# Nanobody design against a DUF2258 domain-containing protein

Target, a DUF2258 domain-containing protein from the TACK group: MPVQRFSLSLTCKGAIFKAKRWFYATFYSRASDNVKELNKKAWAEFSRKIIEQVNSRGAADKPARLAIEYEVGPNQEFKPISAHVEVFEMKSIDSFKVPAPGVEPEEKAKLTAELEALIRKAKESGLSLEELLKQLRTS

Starting nanobody, numbered sequentially along the chain: QVQLQESGGGLVQPGGSLRLSCAASGSVPIIDKMGWYRQAPGKQRELVAAIKDDGDTNYADSVKGRFTISRDNAKNTVYLQMNSLKPEDTAVYYCTATDFLVDDTYWGQGTQVTVSS

Folding the sequences together gives this model.
């Protein structure tokens, strides 16, 4: 009994789309004209049932992996038997920033801005930056 | 089978407004994209606007800023708000819907929009 397995997709809709592409490549583009319309009808009815079940379970936007069990008729008819829909939860397990080369970290830029503001205040108040630094060094 | 029913066409003066509606009926819960095309006499049918089920929109350059497409997924209905209408907007406007599961596009019968003083 043939089984077509598809890789993990970020949504059940995406998983069904991969299966749609496989169906058209396997059972439509290479089929005779009378068989391709029969196969399209079989696919439409089958895939509708899959998406209705996915929706009723509230799973449409969740990551999923699909497998389709099927048979092939003597005239290359597509005969679906079952779909196995494996549904997952996505959980963020880490979050961090990577600055581009030469870009200062946000913390350093903030400290630099605060220092510049203090220096400006000192100049406006008549304090010498050189004298202030000298005082900090003798502490 | 999906059937598309347009409404809201008619005669309007330049600078006026119209709102087109298109409702899909039949076996419809699996519509991916809906949209509007138009065809003026002696011209090729051209895209006016399209909207996906997630709300992503696309407009022809000639209508940007004047036309707004919107969609009610619960009613499987698409709307086209047409403002600042010009005589060159005169055409038959066709509703379209694209099936998500099969490679089929459905077309309405069209509604006439005439912009004339």

All structures and binding changes here are computed predictions, unconfirmed by measurement.

## Candidate 1

The starting nanobody, our first template, takes glutamine in place of Ser27 (CDR1), asparagine in place of Val102 and valine in place of Asp103 (both CDR3). This is predicted to diminish binding sharply. No reliable pose emerges, so only the old contacts offer clues. Ser27 has no steady partner, but Val102 rests against target Lys40 and Ala44, while Asp103 pairs with target Lys20 and hydrogen-bonds to Tyr24 through the backbone. Losing Asp103's charge plausibly contributes.

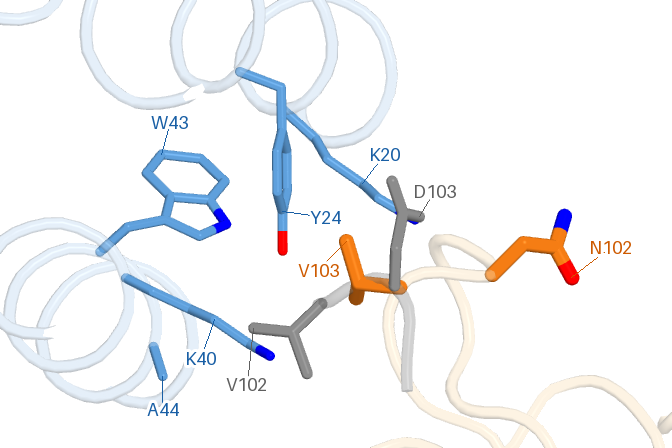
Valine at 103 and asparagine at 102, laid onto the earlier pose near target Lys20, Tyr24 and Lys40, with old side chains gray, new ones orange and target residues blue. The close-ups each come from a single predicted structure, whose polar contacts are dashed; some don't hold up in repeat predictions, and the text doesn't count them.

## Candidate 2

Lysine in place of Pro29, valine in place of Ile30 and proline in place of Leu101 are predicted to diminish binding. The pose becomes uncertain. In the template, Pro29 grazes target Arg48, Ile30 meets target Ile51, and Leu101 lies against target Ser47 and Arg48, with a backbone hydrogen bond to Trp43. Proline may disturb that backbone geometry, and lysine may repel Arg48.

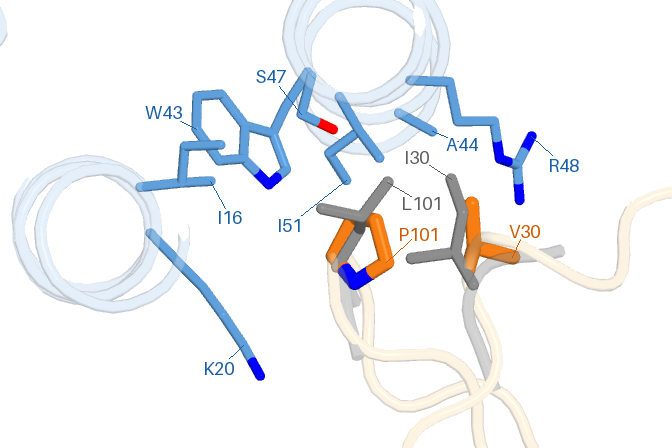
Proline at 101 and valine at 30, with target Trp43, Ser47, Arg48 and Ile51.

## Candidate 3

With tryptophan in place of Asp32, histidine in place of Phe100 and glutamate in place of Leu101, predicted binding diminishes steeply. No placement is trustworthy. The swaps remove Asp32's salt bridge to target Lys13 and put polar groups at two hydrophobic contacts, including Phe100's seat against target Lys13, Phe17 and Ile51. Any could be responsible.

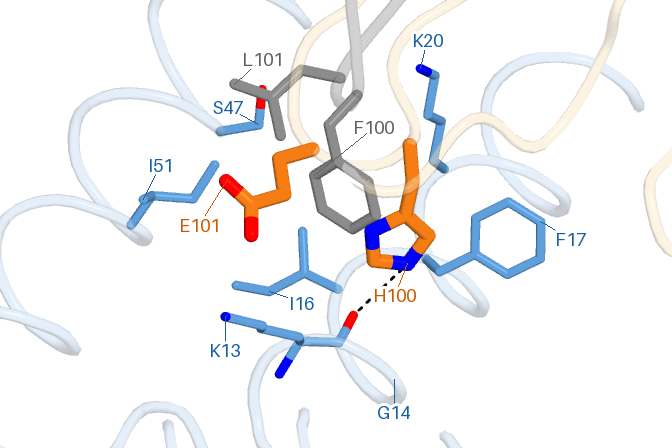
Glutamate at 101 and histidine at 100, with target Lys13, Phe17, Ser47 and Ile51.

## Candidate 4

Serine in place of Ile30, valine in place of Leu101 and threonine in place of Val102 are predicted to boost binding. This candidate becomes the template.

Ser30 trades contact with target Ile51 for a hydrogen bond to Arg48. Val101 keeps the backbone bond to target Trp43 and touches Ala44 and Ser47, leaving Arg48. Thr102 stays against target Lys40 and takes over the Tyr24 backbone bond from Asp103. Binder Phe100 loses target Ile51, but Asp99 now pairs with target Arg48, Ser27 touches that arginine, and Pro29 meets target Glu52. The smaller side chains may let Arg48 find polar partners, though no swap earns the credit alone.

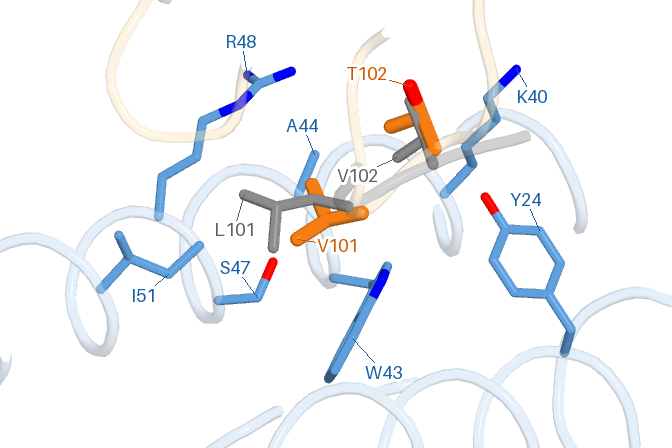
Valine at 101 and threonine at 102, with target Tyr24, Lys40, Trp43 and Ala44.

## Candidate 5

Tryptophan in place of Phe100 is predicted to leave binding essentially unchanged, so the template stays. The larger ring keeps target Lys13, Ile16, Phe17 and the Lys20 backbone bond, and also reaches Ile51. Binder Pro29 picks up target Arg48, while target Ala44 passes from Val101 to Thr102. Either aromatic seems to fit.

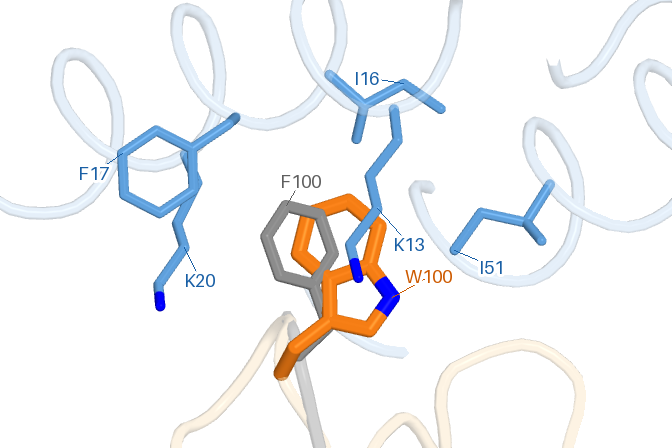
Tryptophan at 100, with target Lys13, Ile16, Phe17 and Ile51.

## Candidate 6

Glutamate in place of Pro29, serine in place of Asp32 and valine in place of Phe100 greatly diminish predicted binding. The pose is unresolved. Glutamate could repel Pro29's neighbor, target Glu52; serine cannot preserve the salt bridge to target Lys13; and valine probably underfills the aromatic ring's site.

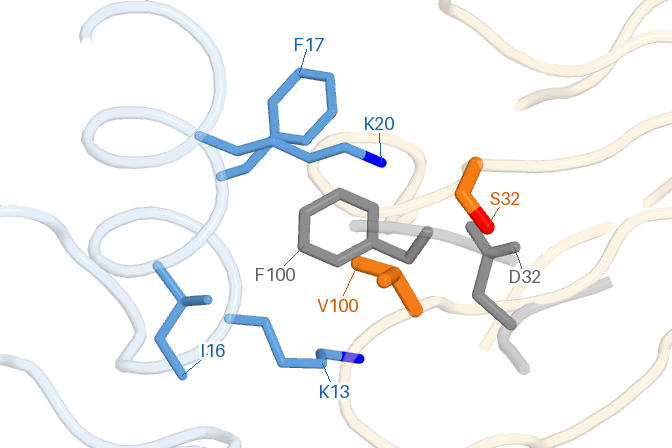
Valine at 100 and serine at 32, with target Lys13, Ile16 and Phe17.

## Candidate 7

This candidate carries leucine in place of Ser30, serine in place of Asp53 (CDR2) and lysine in place of Asp104, and is predicted to diminish binding severely. It finds no dependable pose. The replaced side chains hydrogen-bond to target Arg48 and pair with target Lys13 and Lys40, respectively. Reversing the charge beside Lys40 looks especially unfavorable, but is not tested alone.

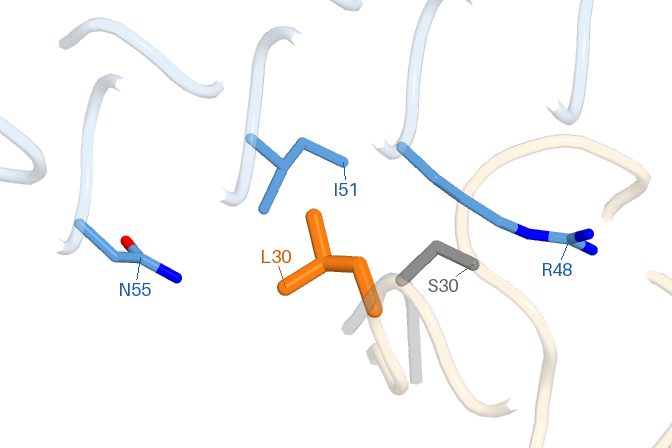
Leucine at 30, laid onto the earlier pose near target Arg48, Ile51 and Asn55.

## Candidate 8

Predicted binding diminishes sharply with histidine in place of Pro29, leucine in place of Thr102 and tryptophan in place of Asp104. The new contacts cannot be read reliably. Both Thr102 and Asp104 engage target Lys40, so added bulk and a lost salt bridge may compound there. Histidine also removes proline's constraint on CDR1.

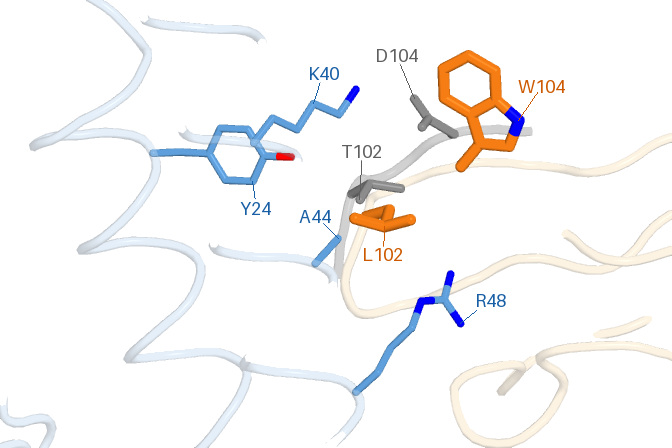
Leucine at 102 and tryptophan at 104, with target Tyr24, Lys40 and Ala44.

## Candidate 9

Phenylalanine in place of Thr102, alone, is predicted to diminish binding greatly. No convincing pose remains. Threonine sits against target Lys40 with a backbone bond to Tyr24, and the starting valine also fits here. The position probably needs a compact side chain, with little room for a ring.

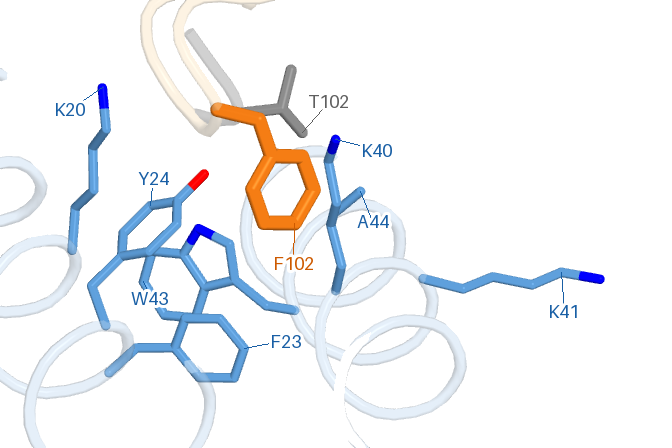
Phenylalanine at 102, with target Tyr24, Lys40, Trp43 and Ala44.

## Candidate 10

Valine in place of Ser30, asparagine in place of Asp99 and leucine in place of Val101 are predicted to diminish binding. Val30 touches target Arg48 without the hydrogen bond, and neutral Asn99 loses the salt bridge to it. Leu101 keeps target Trp43 and Ser47, while binder Phe100 shifts from target Ile16 and Phe17 to Ile51. Stripping Arg48 of polar partners is a likely cost.

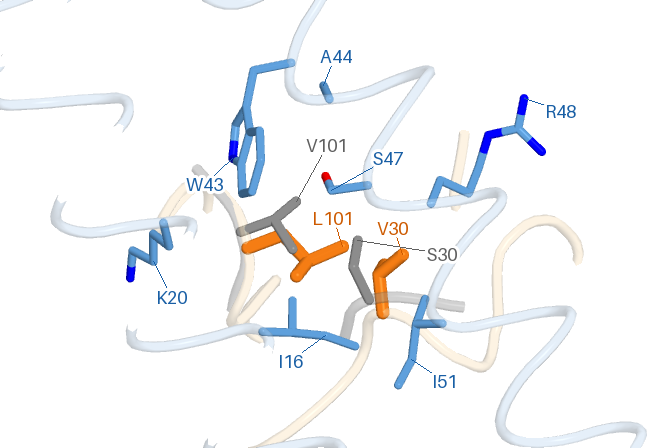
Leucine at 101 and valine at 30, with target Trp43, Ser47 and Arg48.

## Candidate 11

Leucine in place of Val28, glutamate in place of Thr98 and tryptophan in place of Phe100 boost predicted binding. All are carried into the new template. Trp100 again adds target Ile51, and Val101 loses target Ala44. Positions 28 and 98 make no steady target contact before or after. Since tryptophan alone makes little difference, those swaps probably contribute, perhaps through loop shape or overall charge.

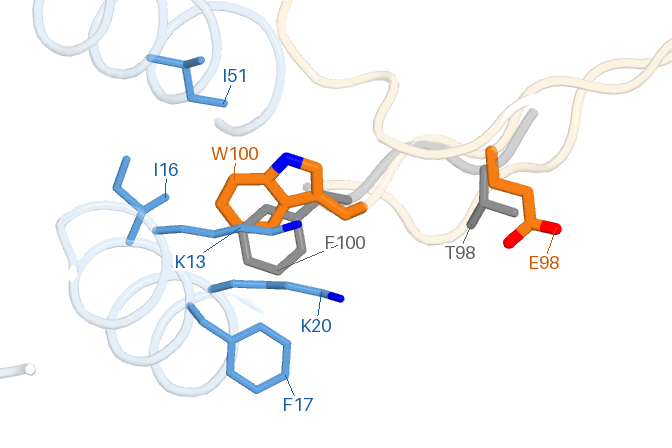
Tryptophan at 100 and glutamate at 98, with target Lys13, Ile16, Phe17 and Ile51.

## Candidate 12

Leucine in place of Ser27 is predicted to boost binding, and joins the template. Ser27 touches target Arg48, whereas Leu27 has no lasting target contact; binder Leu28 settles against Arg48 instead. The benefit seems indirect, possibly a repositioning of CDR1.

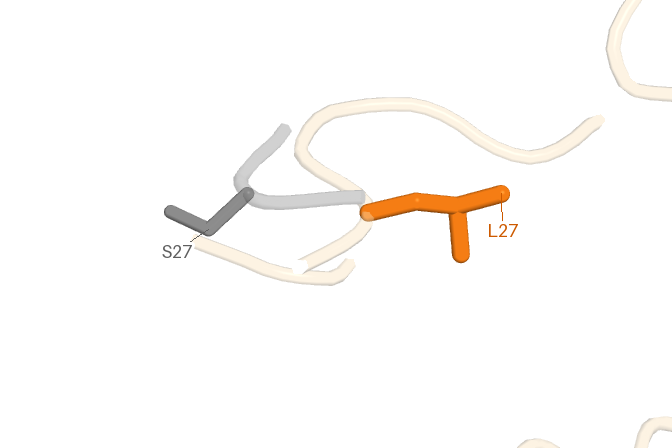
Leucine at 27, with the old binder laid onto the new pose and no target residue close enough to draw.

## Candidate 13

With threonine in place of Leu28, phenylalanine in place of Trp100 and leucine in place of Val101, predicted binding diminishes markedly. Thr28 still touches target Arg48, though binder Pro29 no longer does. Phe100 lacks tryptophan's contacts with target Ile16 and Phe17, while Leu101 spreads onto target Arg48 and Ile51. The longer leucine may displace the neighboring ring.

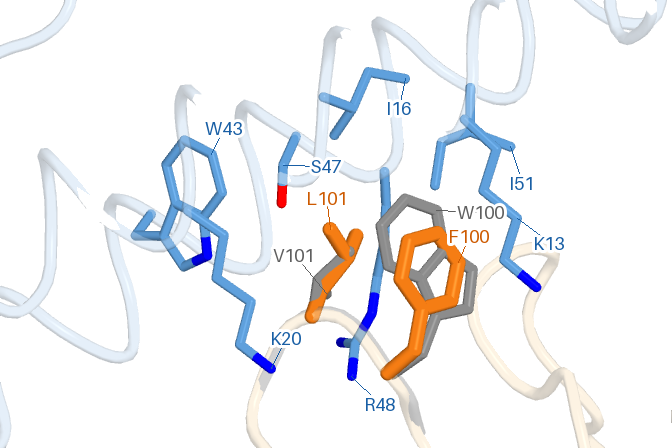
Leucine at 101 and phenylalanine at 100, with target Lys13, Ile16, Arg48 and Ile51.

## Candidate 14

Phenylalanine in place of Trp100, leucine in place of Val101 and isoleucine in place of Thr105 are predicted to diminish binding strongly. Neither residue at 105 steadily meets the target. Again the ring loses target Ile16 and Phe17 as Leu101 reaches Arg48 and Ile51. The repetition implicates this pair, and since phenylalanine matches tryptophan beside valine in candidate 5, leucine is the likelier cause.

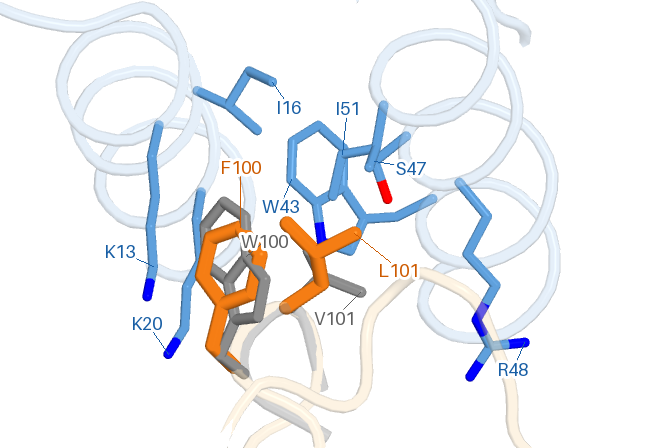
Leucine at 101 and phenylalanine at 100, with target Ile16, Trp43, Ser47 and Ile51.

## Candidate 15

Serine in place of Leu27, isoleucine in place of Ser30 and threonine in place of Glu98 are predicted to diminish binding steeply. Ile30 returns to target Ile51, giving up the Arg48 hydrogen bond. Positions 27 and 98 still lack steady contacts, yet binder Leu28, Pro29 and Asp32 lose target Arg48, Glu52 and Lys13, respectively. Binder Asp53 regains Lys13 and Val101 regains Ala44, apparently too little to offset a loosened CDR1.

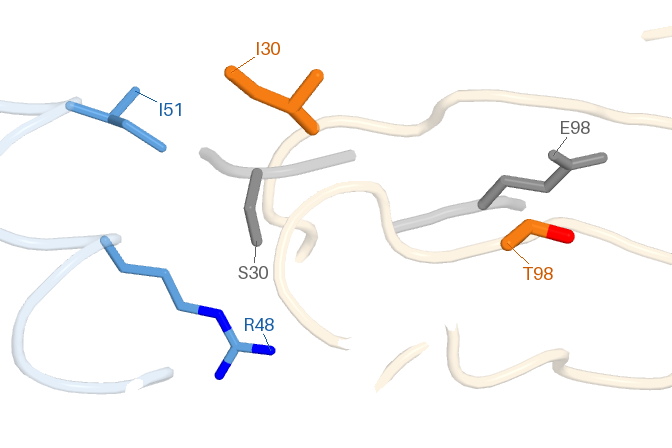
Isoleucine at 30 and threonine at 98, with target Arg48 and Ile51.

## What this target wants

The best design is candidate 12: QVQLQESGGGLVQPGGSLRLSCAASGLLPSIDKMGWYRQAPGKQRELVAAIKDDGDTNYADSVKGRFTISRDNAKNTVYLQMNSLKPEDTAVYYCTAEDWVTDDTYWGQGTQVTVSS

It is predicted to bind far better than the start, with moderate confidence in its interface.

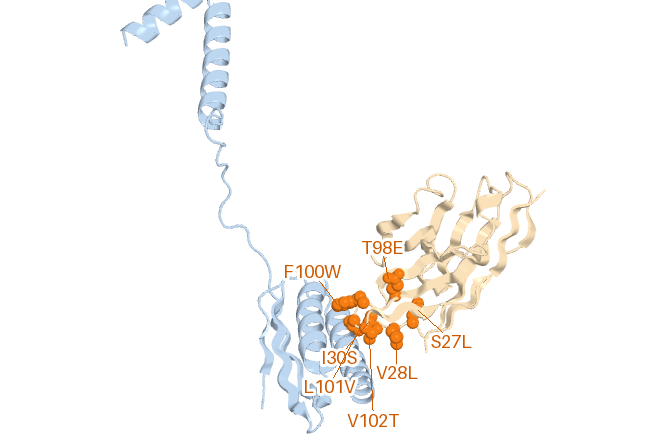
The final complex, with the target pale blue, the binder pale orange and side chains differing from the start as orange spheres.

The predictions favor a CDR3 with a hydrophobic center and acidic flanks, set against the target's helices. Binder position 100 suits tryptophan or phenylalanine, contacting target Lys13, Ile16 and Phe17. Compact Val101 and Thr102 fit beside it, and this stretch makes backbone hydrogen bonds to target Lys20, Trp43 and Tyr24. Binder aspartates 32, 99, 103 and 104 pair with target Lys13, Arg48, Lys20 and Lys40, respectively. In CDR1, the models favor Ser30 hydrogen-bonding to target Arg48, with Leu28 and Pro29 against it. Binder Leu27, and possibly Glu98, appear to help indirectly.

The clearest thing to avoid is a bulky ring at 102. Evidence from combined swaps also argues against removing or reversing the acidic charges, a hydrophobic residue at 30, a small or polar one at 100, and leucine at 101.